The starting design is an antibody Fv that the modelling cannot place on its target with any certainty. That target is a bacterial four helix bundle protein.

Target sequence: MTSQIRRACVSIPANIAEGCGRDGNAELSRFLQIALGSATELEYHVLLARDLDMLTAKDHDWLNSQIDEITKMLISLIQKIRQS

Starting design: VH: DVQLQESGPSLVKPSQTLSLTCSVTGDSVSSSFWSWIRKFPGNRLEYMGYVSYDGRTYYNPSLKSRISITRDTSKNQYYLDLNSVTTEDTATYYCANGNLEYWGQGTLVTVSA VL: DIVLTQSPATLSVTPGNSVSLSCRASQSVSLALHWYQQKSHESPRLLIKYAFIRESGIPSRFSGSGSGTDFTLSINSVETEDFGMYFCQQNYGGRITFGGGTKLEIK

Structure prediction before any mutation:
């Protein structure tokens, strides 16, 4: 459980960094969409941890709110890139 | 490209176990989440559960102890077992990746005596 | 569980006209709302992800809007290939549910 959460957390910034190091909006959009998938994966792990009583309700809610904020930022960036 | 294909029997008798296989190509079963979904007559979709890249599972509470999702990483396959089926389990069963972007073709399973 | 209510259940339209399909969530799903098309004897096809993002290969006549509890799929100038079932799906907090669907049919 903890290693799965840690893996997903590392994947989000790694995919953003990979996108930023590449030329062109199409490649950046592609890596931002991969980062969205990692955020979705993290939500699954947080849900499973709560179902197994490995997280308090407070920690679960906090983690979900953080993932939601990241997801909103990724969506906004993807849309902005597509408009340009 | 990720491709998924369901296989298994199309007819299962009540009280038996429904067992399906999803064969995955273009990605590794050990590198992502993999889902089962079913569509009942009347077009109602139900998410059944997933298996994660390290083999942990989440199951829809409505299916509780009846469902098991497993995998075989050497065959690049994952499986659905649904125990103690009734005619109400008649549905088209789909496998899909974790974000539900890639779906198999679906397989109709009829539960009938 | 978050219940997704789609309306109308059936929408009859003449090709060339535009339509809007509604999906309402029983509680906020933020932007975690996705739209699928399913034609007879086919698998569901992802159209719009995260309320707004058109999937690659989806025609620009499809667009999505909304956030929180109220979402809309719009189809500008419906084509004959667009008839079929449309489902919304949410994955907020990792739990997945689907709407009951809207059937888009020729008038």
């Amino acid at each position: 459980m903890t290693s799965q959460i840690r893996r997903a957390c590392v994947s989000i910034p790694a995919n953003i960094a990979e996108g930023c190091g590449r030329d062109g909006n199409a490649e950046l959009s592609r890596f931002l969409q991969i980062a969205l998938g990692s955020a979705t994966e993290l939500e699954y792990h947080v849900l499973l941890a709560r179902d197994l009583d490995m997280l308090t309700a407070k920690d679960h809610d906090w983690l979900n709110s953080q993932i939601d904020e990241i997801t909103k930022m990724l969506i906004s960036l993807i849309q902005k890139i597509r408009q340009s | 490209d990720v491709q998924l294909q369901e296989s298994g029997p199309s007819l299962v008798k009540p009280s038996q176990t429904l067992s399906l296989t999803c064969s995955v190509t273009g990605d590794s079963v050990s590198s992502s989440f993999w889902s089962w979904i079913r569509k009942f007559p009347g077009n109602r979709l139900e998410y059944m559960g997933y298996v994660s890249y390290d083999g942990r599972t989440y199951y829809n509470p409505s299916l509780k102890s009846r469902i098991s999702i497993t995998r075989d990483t050497s065959k690049n396959q994952y499986y659905l077992d649904l125990n103690s089926v009734t005619t109400e389990d008649t549905a088209t069963y789909y496998c899909a990746n974790g974000n539900l972007e890639y779906w198999g073709q679906g397989t109709l399973v009829t539960v009938s005596a | 569980d978050i219940v997704l209510t789609q309306s109308p259940a059936t929408l009859s339209v003449t090709p060339g006209n535009s339509v809007s399909l509604s999906c309402r969530a029983s509680q906020s799903v933020s932007l975690a709302l996705h739209w699928y098309q399913q034609k007879s004897h086919e698998s569901p096809r992802l159209l719009i992800k995260y309320a707004f993002i058109r999937e690659s290969g989806i025609p620009s006549r499809f667009s999505g809007s909304g956030s929180g509890t109220d979402f809309t799929l719009s189809i500008n100038s419906v084509e004959t290939e667009d008839f079929g079932m449309y489902f919304c799906q949410q994955n907020y907090g990792g739990r997945i549910t689907f709407g009951g669907g809207t059937k888009l049919e020729i008038k």

Residues are numbered sequentially along each chain, not by an antibody scheme. All structures and changes in binding described here are computed, and none has been checked by measurement.

What does heavy-chain F33Y, in CDR-H1, do in the first round? Predicted affinity is lower, so the starting design remains the parent sequence. The replacement adds a hydroxyl to the aromatic ring, but neither version has a reliable placement, so contacts cannot explain the loss.

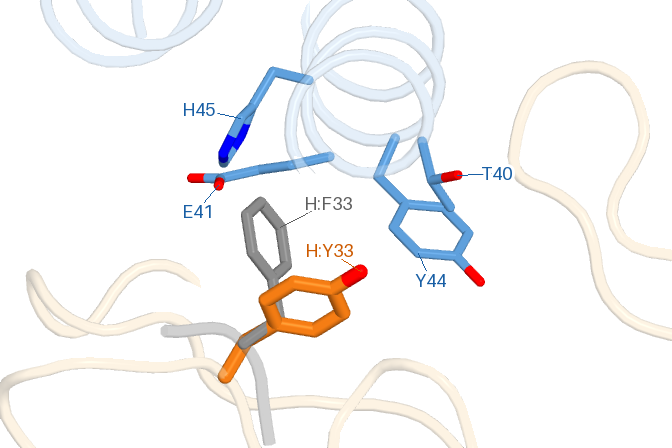
Heavy-chain F33Y, with the old side chain in gray, the new one in orange, and target Thr40, Glu41, Tyr44 and His45 in blue. Here and below, any dashes link polar atoms that lie close in one sampled model; a bond that most other predictions lack is treated as absent in the text.

How does light-chain A32R, in CDR-L1, fare? It is far superior by the score and becomes the parent sequence. The Fv now has a defined pose, in which the arginine forms salt bridges with target Glu43 and Asp68 and hydrogen-bonds to target Thr71. A long, positive side chain probably anchors the loop across an acidic patch that alanine cannot span.

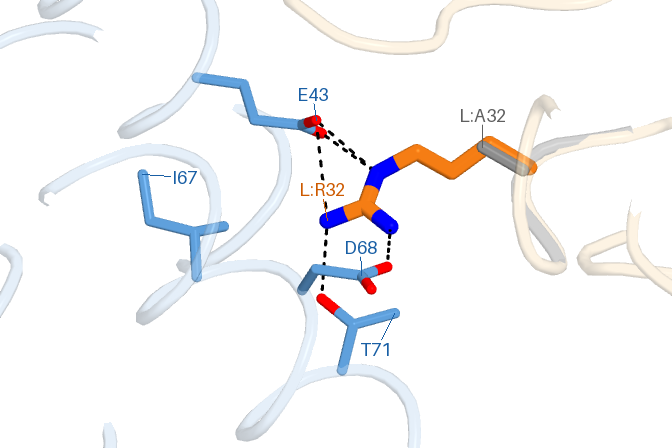
Light-chain A32R beside target Glu43, Ile67, Asp68 and Thr71.

What follows from light-chain L31R, one position away? The predicted effect is strongly negative, and the leucine stays. It rests against target Ile75, whereas the arginine version cannot be placed reliably. This nonpolar spot seems poorly suited to a charge.

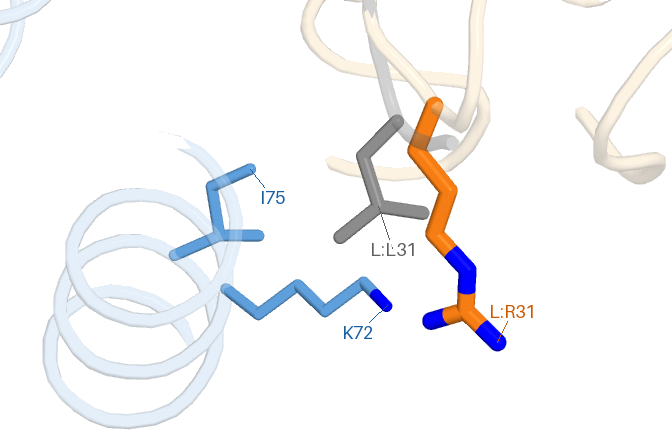
Light-chain L31R with target Lys72 and Ile75.

What is the effect of heavy-chain N99H, in CDR-H3? It is predicted to be advantageous and is carried forward. Asparagine makes no consistent contact, while histidine lies against target Gly37 and Thr40. Its ring plausibly fills the space that glycine leaves on the helix surface. Elsewhere, heavy-chain Arg56 reaches target Leu48, and light-chain Ile96 leaves target Tyr44.

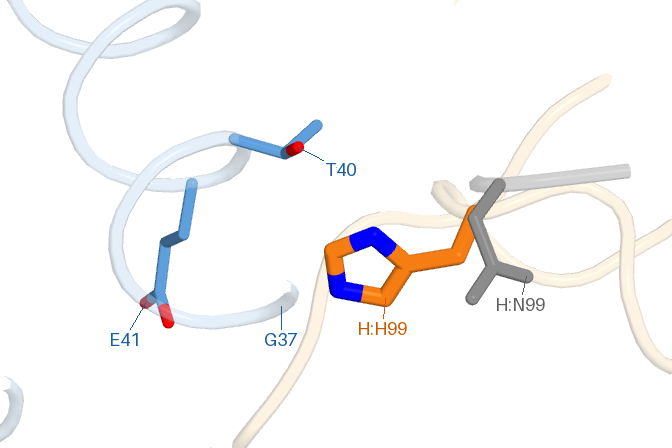
Heavy-chain N99H near target Gly37, Thr40 and Glu41.

What happens when light-chain R32A restores the original residue? Predicted affinity is lower, so the parent sequence keeps its arginine. Alanine gives up the salt bridge to target Glu43 and the hydrogen bond to target Thr71, and holds no lasting contact itself. Other contacts rearrange, apparently without making up for these polar links.

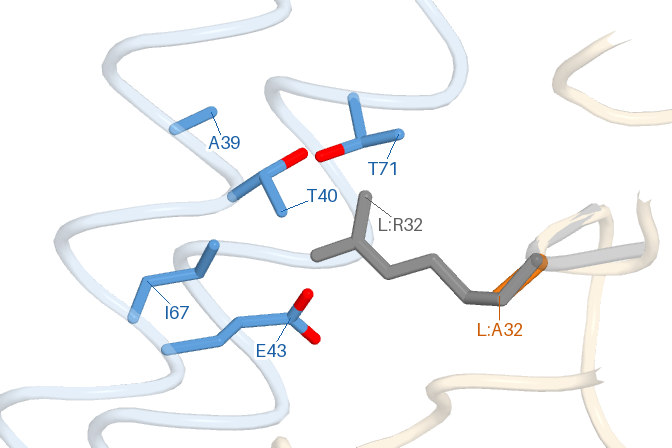
Light-chain R32A with target Thr40, Glu43, Ile67 and Thr71.

How does CDR-H3 respond to heavy-chain G98R? The replacement is predicted to be severely damaging and is dropped. Glycine hydrogen-bonds to target Tyr44 through its backbone, while arginine presses against that residue instead. Heavy-chain Phe33 loses target Glu41, and heavy-chain Tyr50 loses target Tyr44 and Leu48, suggesting that the added bulk dislodges nearby aromatic rings.

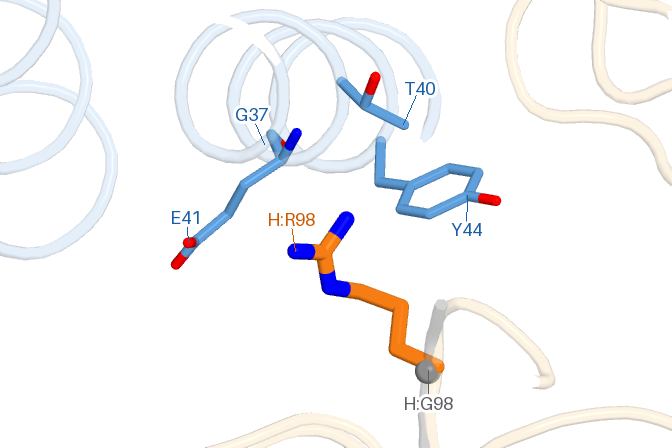
Heavy-chain G98R among target Gly37, Thr40, Glu41 and Tyr44.

Where does heavy-chain Y53D, in CDR-H2, leave the design? Predicted affinity is much higher, making this the new parent sequence. Tyrosine lies against target Gln4, Arg7 and His45, hydrogen-bonding to the histidine. Aspartate keeps that bond and forms a salt bridge with target Arg7. Meanwhile, target Tyr44 gains contacts with light-chain Asn91 and Ile96 and loses its bond to heavy-chain Gly98. The benefit could come from the charge or from a smaller residue letting the Fv settle differently.

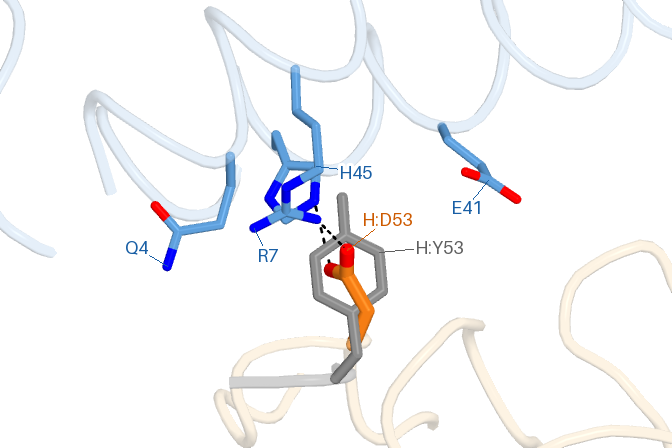
Heavy-chain Y53D facing target Gln4, Arg7, Glu41 and His45.

What comes of light-chain N91P, in CDR-L3? It is far inferior by the score and is not kept. Proline still touches target Tyr44 but cannot reproduce asparagine's hydrogen bond to it. The bonds from heavy-chain Asp54 to target Gln4 and from light-chain Arg32 to target Thr71 also disappear. Both the missing amide and a constrained backbone may contribute.

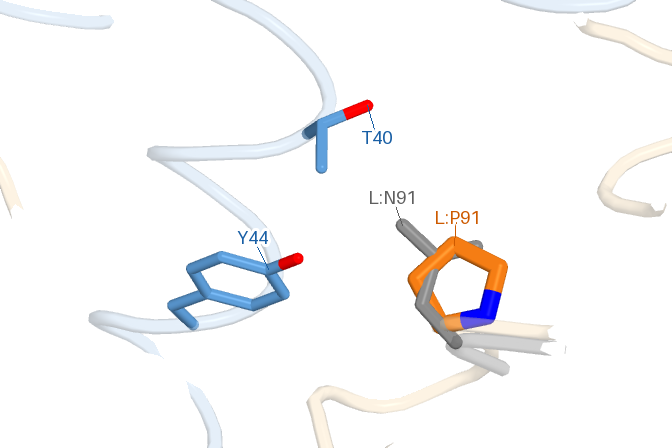
Light-chain N91P next to target Thr40 and Tyr44.

How does heavy-chain R56L, in CDR-H2, compare? It is predicted to be tolerated, with no clear change, and the parent sequence stands. Arginine touches target Leu52, while leucine also reaches target Met1 and Leu48. Leucine suits this greasy patch, yet the wider contact brings no evident benefit.

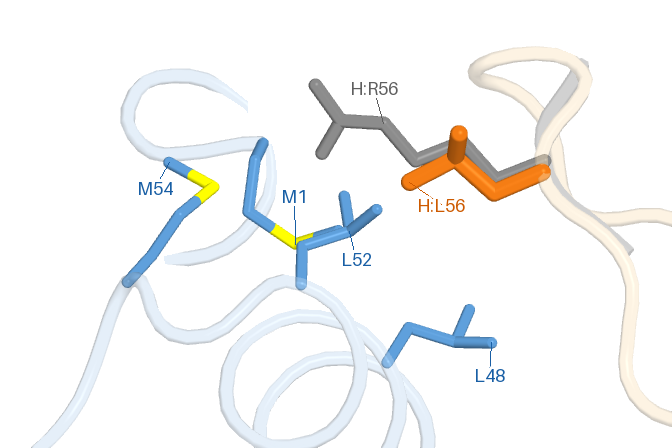
Heavy-chain R56L with target Met1, Leu48, Leu52 and Met54.

What does a round with light-chain N91H show? The predicted effect is negative, so asparagine remains. Histidine stays against target Tyr44 but hydrogen-bonds to target Thr40 and Glu43 instead, and light-chain Arg32 loses its hold on target Thr71. Both replacements at this position sacrifice the bonds to target Tyr44 and Thr71, which suggests that those particular links matter.

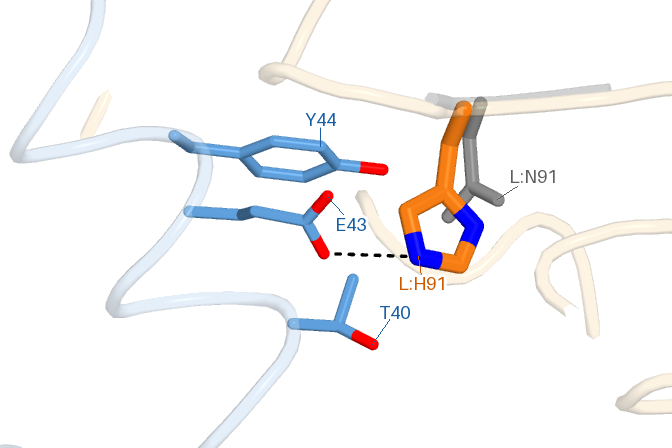
Light-chain N91H beside target Thr40, Glu43 and Tyr44.

What about light-chain G94N, also in CDR-L3? Predicted affinity is much lower, and glycine is retained. It only grazes target Glu43, Tyr44 and Leu47, and asparagine merely brushes the last of these. Farther away, heavy-chain Asp53 loses its bond to target His45 and approaches the like-charged target Glu41, which loses its own bond to heavy-chain His99. Glycine may permit a loop shape that keeps the whole Fv seated.

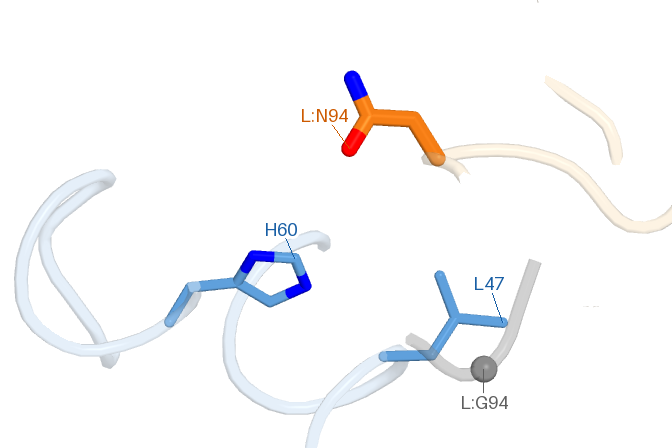
Light-chain G94N, with the old binder laid onto the new pose, near target Leu47 and His60.

What difference does heavy-chain Y58W make in CDR-H2? The two designs are about level by the score, so tyrosine stays. Either ring lies against target Leu47, and the larger one finds no additional partner.

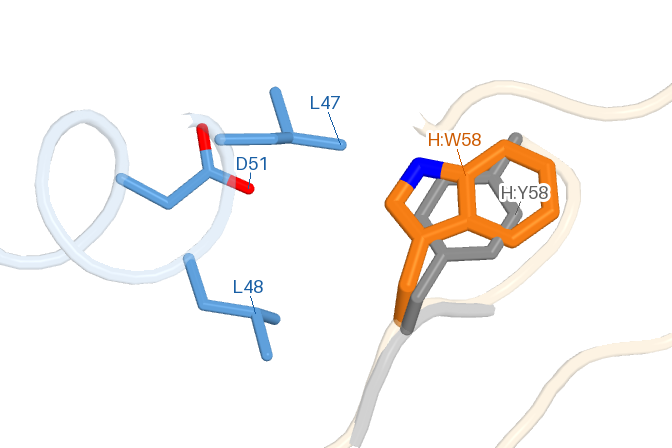
Heavy-chain Y58W with target Leu47, Leu48 and Asp51.

How does heavy-chain D53S turn out? Predicted affinity is essentially unchanged, and the parent sequence keeps aspartate. Serine lacks the salt bridge to target Arg7 and only skims target His45. Since it does about as well anyway, the earlier gain here probably owes more to removing the bulky tyrosine than to adding a charge.

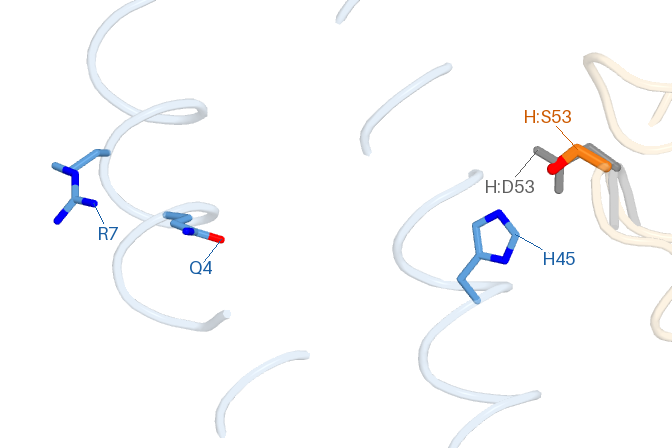
Heavy-chain D53S near target Gln4, Arg7 and His45.

What results from light-chain I53L, in CDR-L2? The predicted effect is neutral, and the replacement is not adopted. Both isomers cover target Ile75 and Ile78, as befits similar nonpolar side chains. The salt bridge between heavy-chain Asp53 and target Arg7 is lost, again without apparent cost.

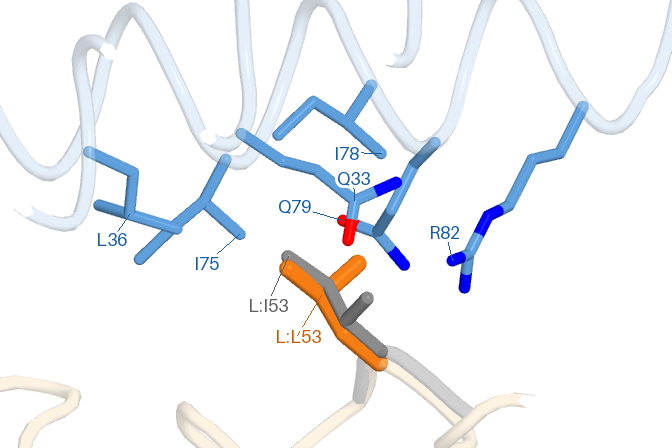
Light-chain I53L alongside target Leu36, Ile75, Ile78 and Gln79.

What does heavy-chain G98R do now that the parent sequence carries heavy-chain Asp53? It is again predicted to be severely damaging and is discarded. Glycine has only slight contact with target Tyr44, whereas arginine leans on it and adds a backbone hydrogen bond. However, heavy-chain Tyr50 once more loses target Tyr44 and Leu48, and heavy-chain Asp53 loses its bond to target His45. The repeat supports crowding as the cause.

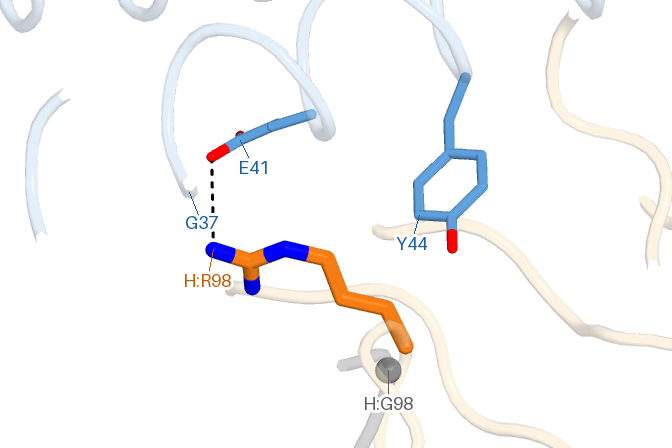
Heavy-chain G98R with target Gly37, Glu41 and Tyr44.

The best design overall combines heavy-chain Y53D/N99H with light-chain A32R. It is far superior to the start by the score, and its interface is modelled with confidence.

Final design: VH: DVQLQESGPSLVKPSQTLSLTCSVTGDSVSSSFWSWIRKFPGNRLEYMGYVSDDGRTYYNPSLKSRISITRDTSKNQYYLDLNSVTTEDTATYYCANGHLEYWGQGTLVTVSA VL: DIVLTQSPATLSVTPGNSVSLSCRASQSVSLRLHWYQQKSHESPRLLIKYAFIRESGIPSRFSGSGSGTDFTLSINSVETEDFGMYFCQQNYGGRITFGGGTKLEIK

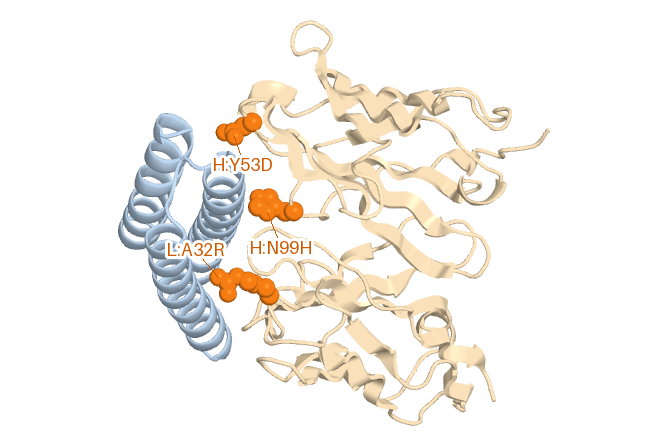
The whole final complex, with the target in pale blue, the binder in pale orange, and the side chains that differ from the start as orange spheres.

What, then, does this target want from a binder? The predictions favor a long, positive side chain at light-chain position 32, reaching target Glu43, Asp68 and Thr71. They also favor histidine at heavy-chain position 99, against target Gly37, Thr40 and Glu41, and a small polar residue, aspartate or serine, at heavy-chain position 53.

At the center of the modelled interface, target Tyr44 is surrounded by heavy-chain Phe33 and Tyr50 and light-chain Asn91 and Ile96, with the asparagine supplying a hydrogen bond. Nonpolar side chains at light-chain positions 31 and 53 cover the patch around target Ile75. There is some latitude, since light-chain position 53 accepts isoleucine or leucine, heavy-chain position 56 arginine or leucine, and heavy-chain position 58 tyrosine or tryptophan.

The predictions argue against enlarging heavy-chain Gly98 or light-chain Gly94, putting arginine at light-chain position 31, or exchanging light-chain Asn91 for proline or histidine. Tyrosine at heavy-chain position 33 is also disfavored, though it is tested only in the starting design. Overall, they favor replacements that suit the local chemistry without crowding their neighbors, as extra contacts alone do not ensure higher predicted affinity.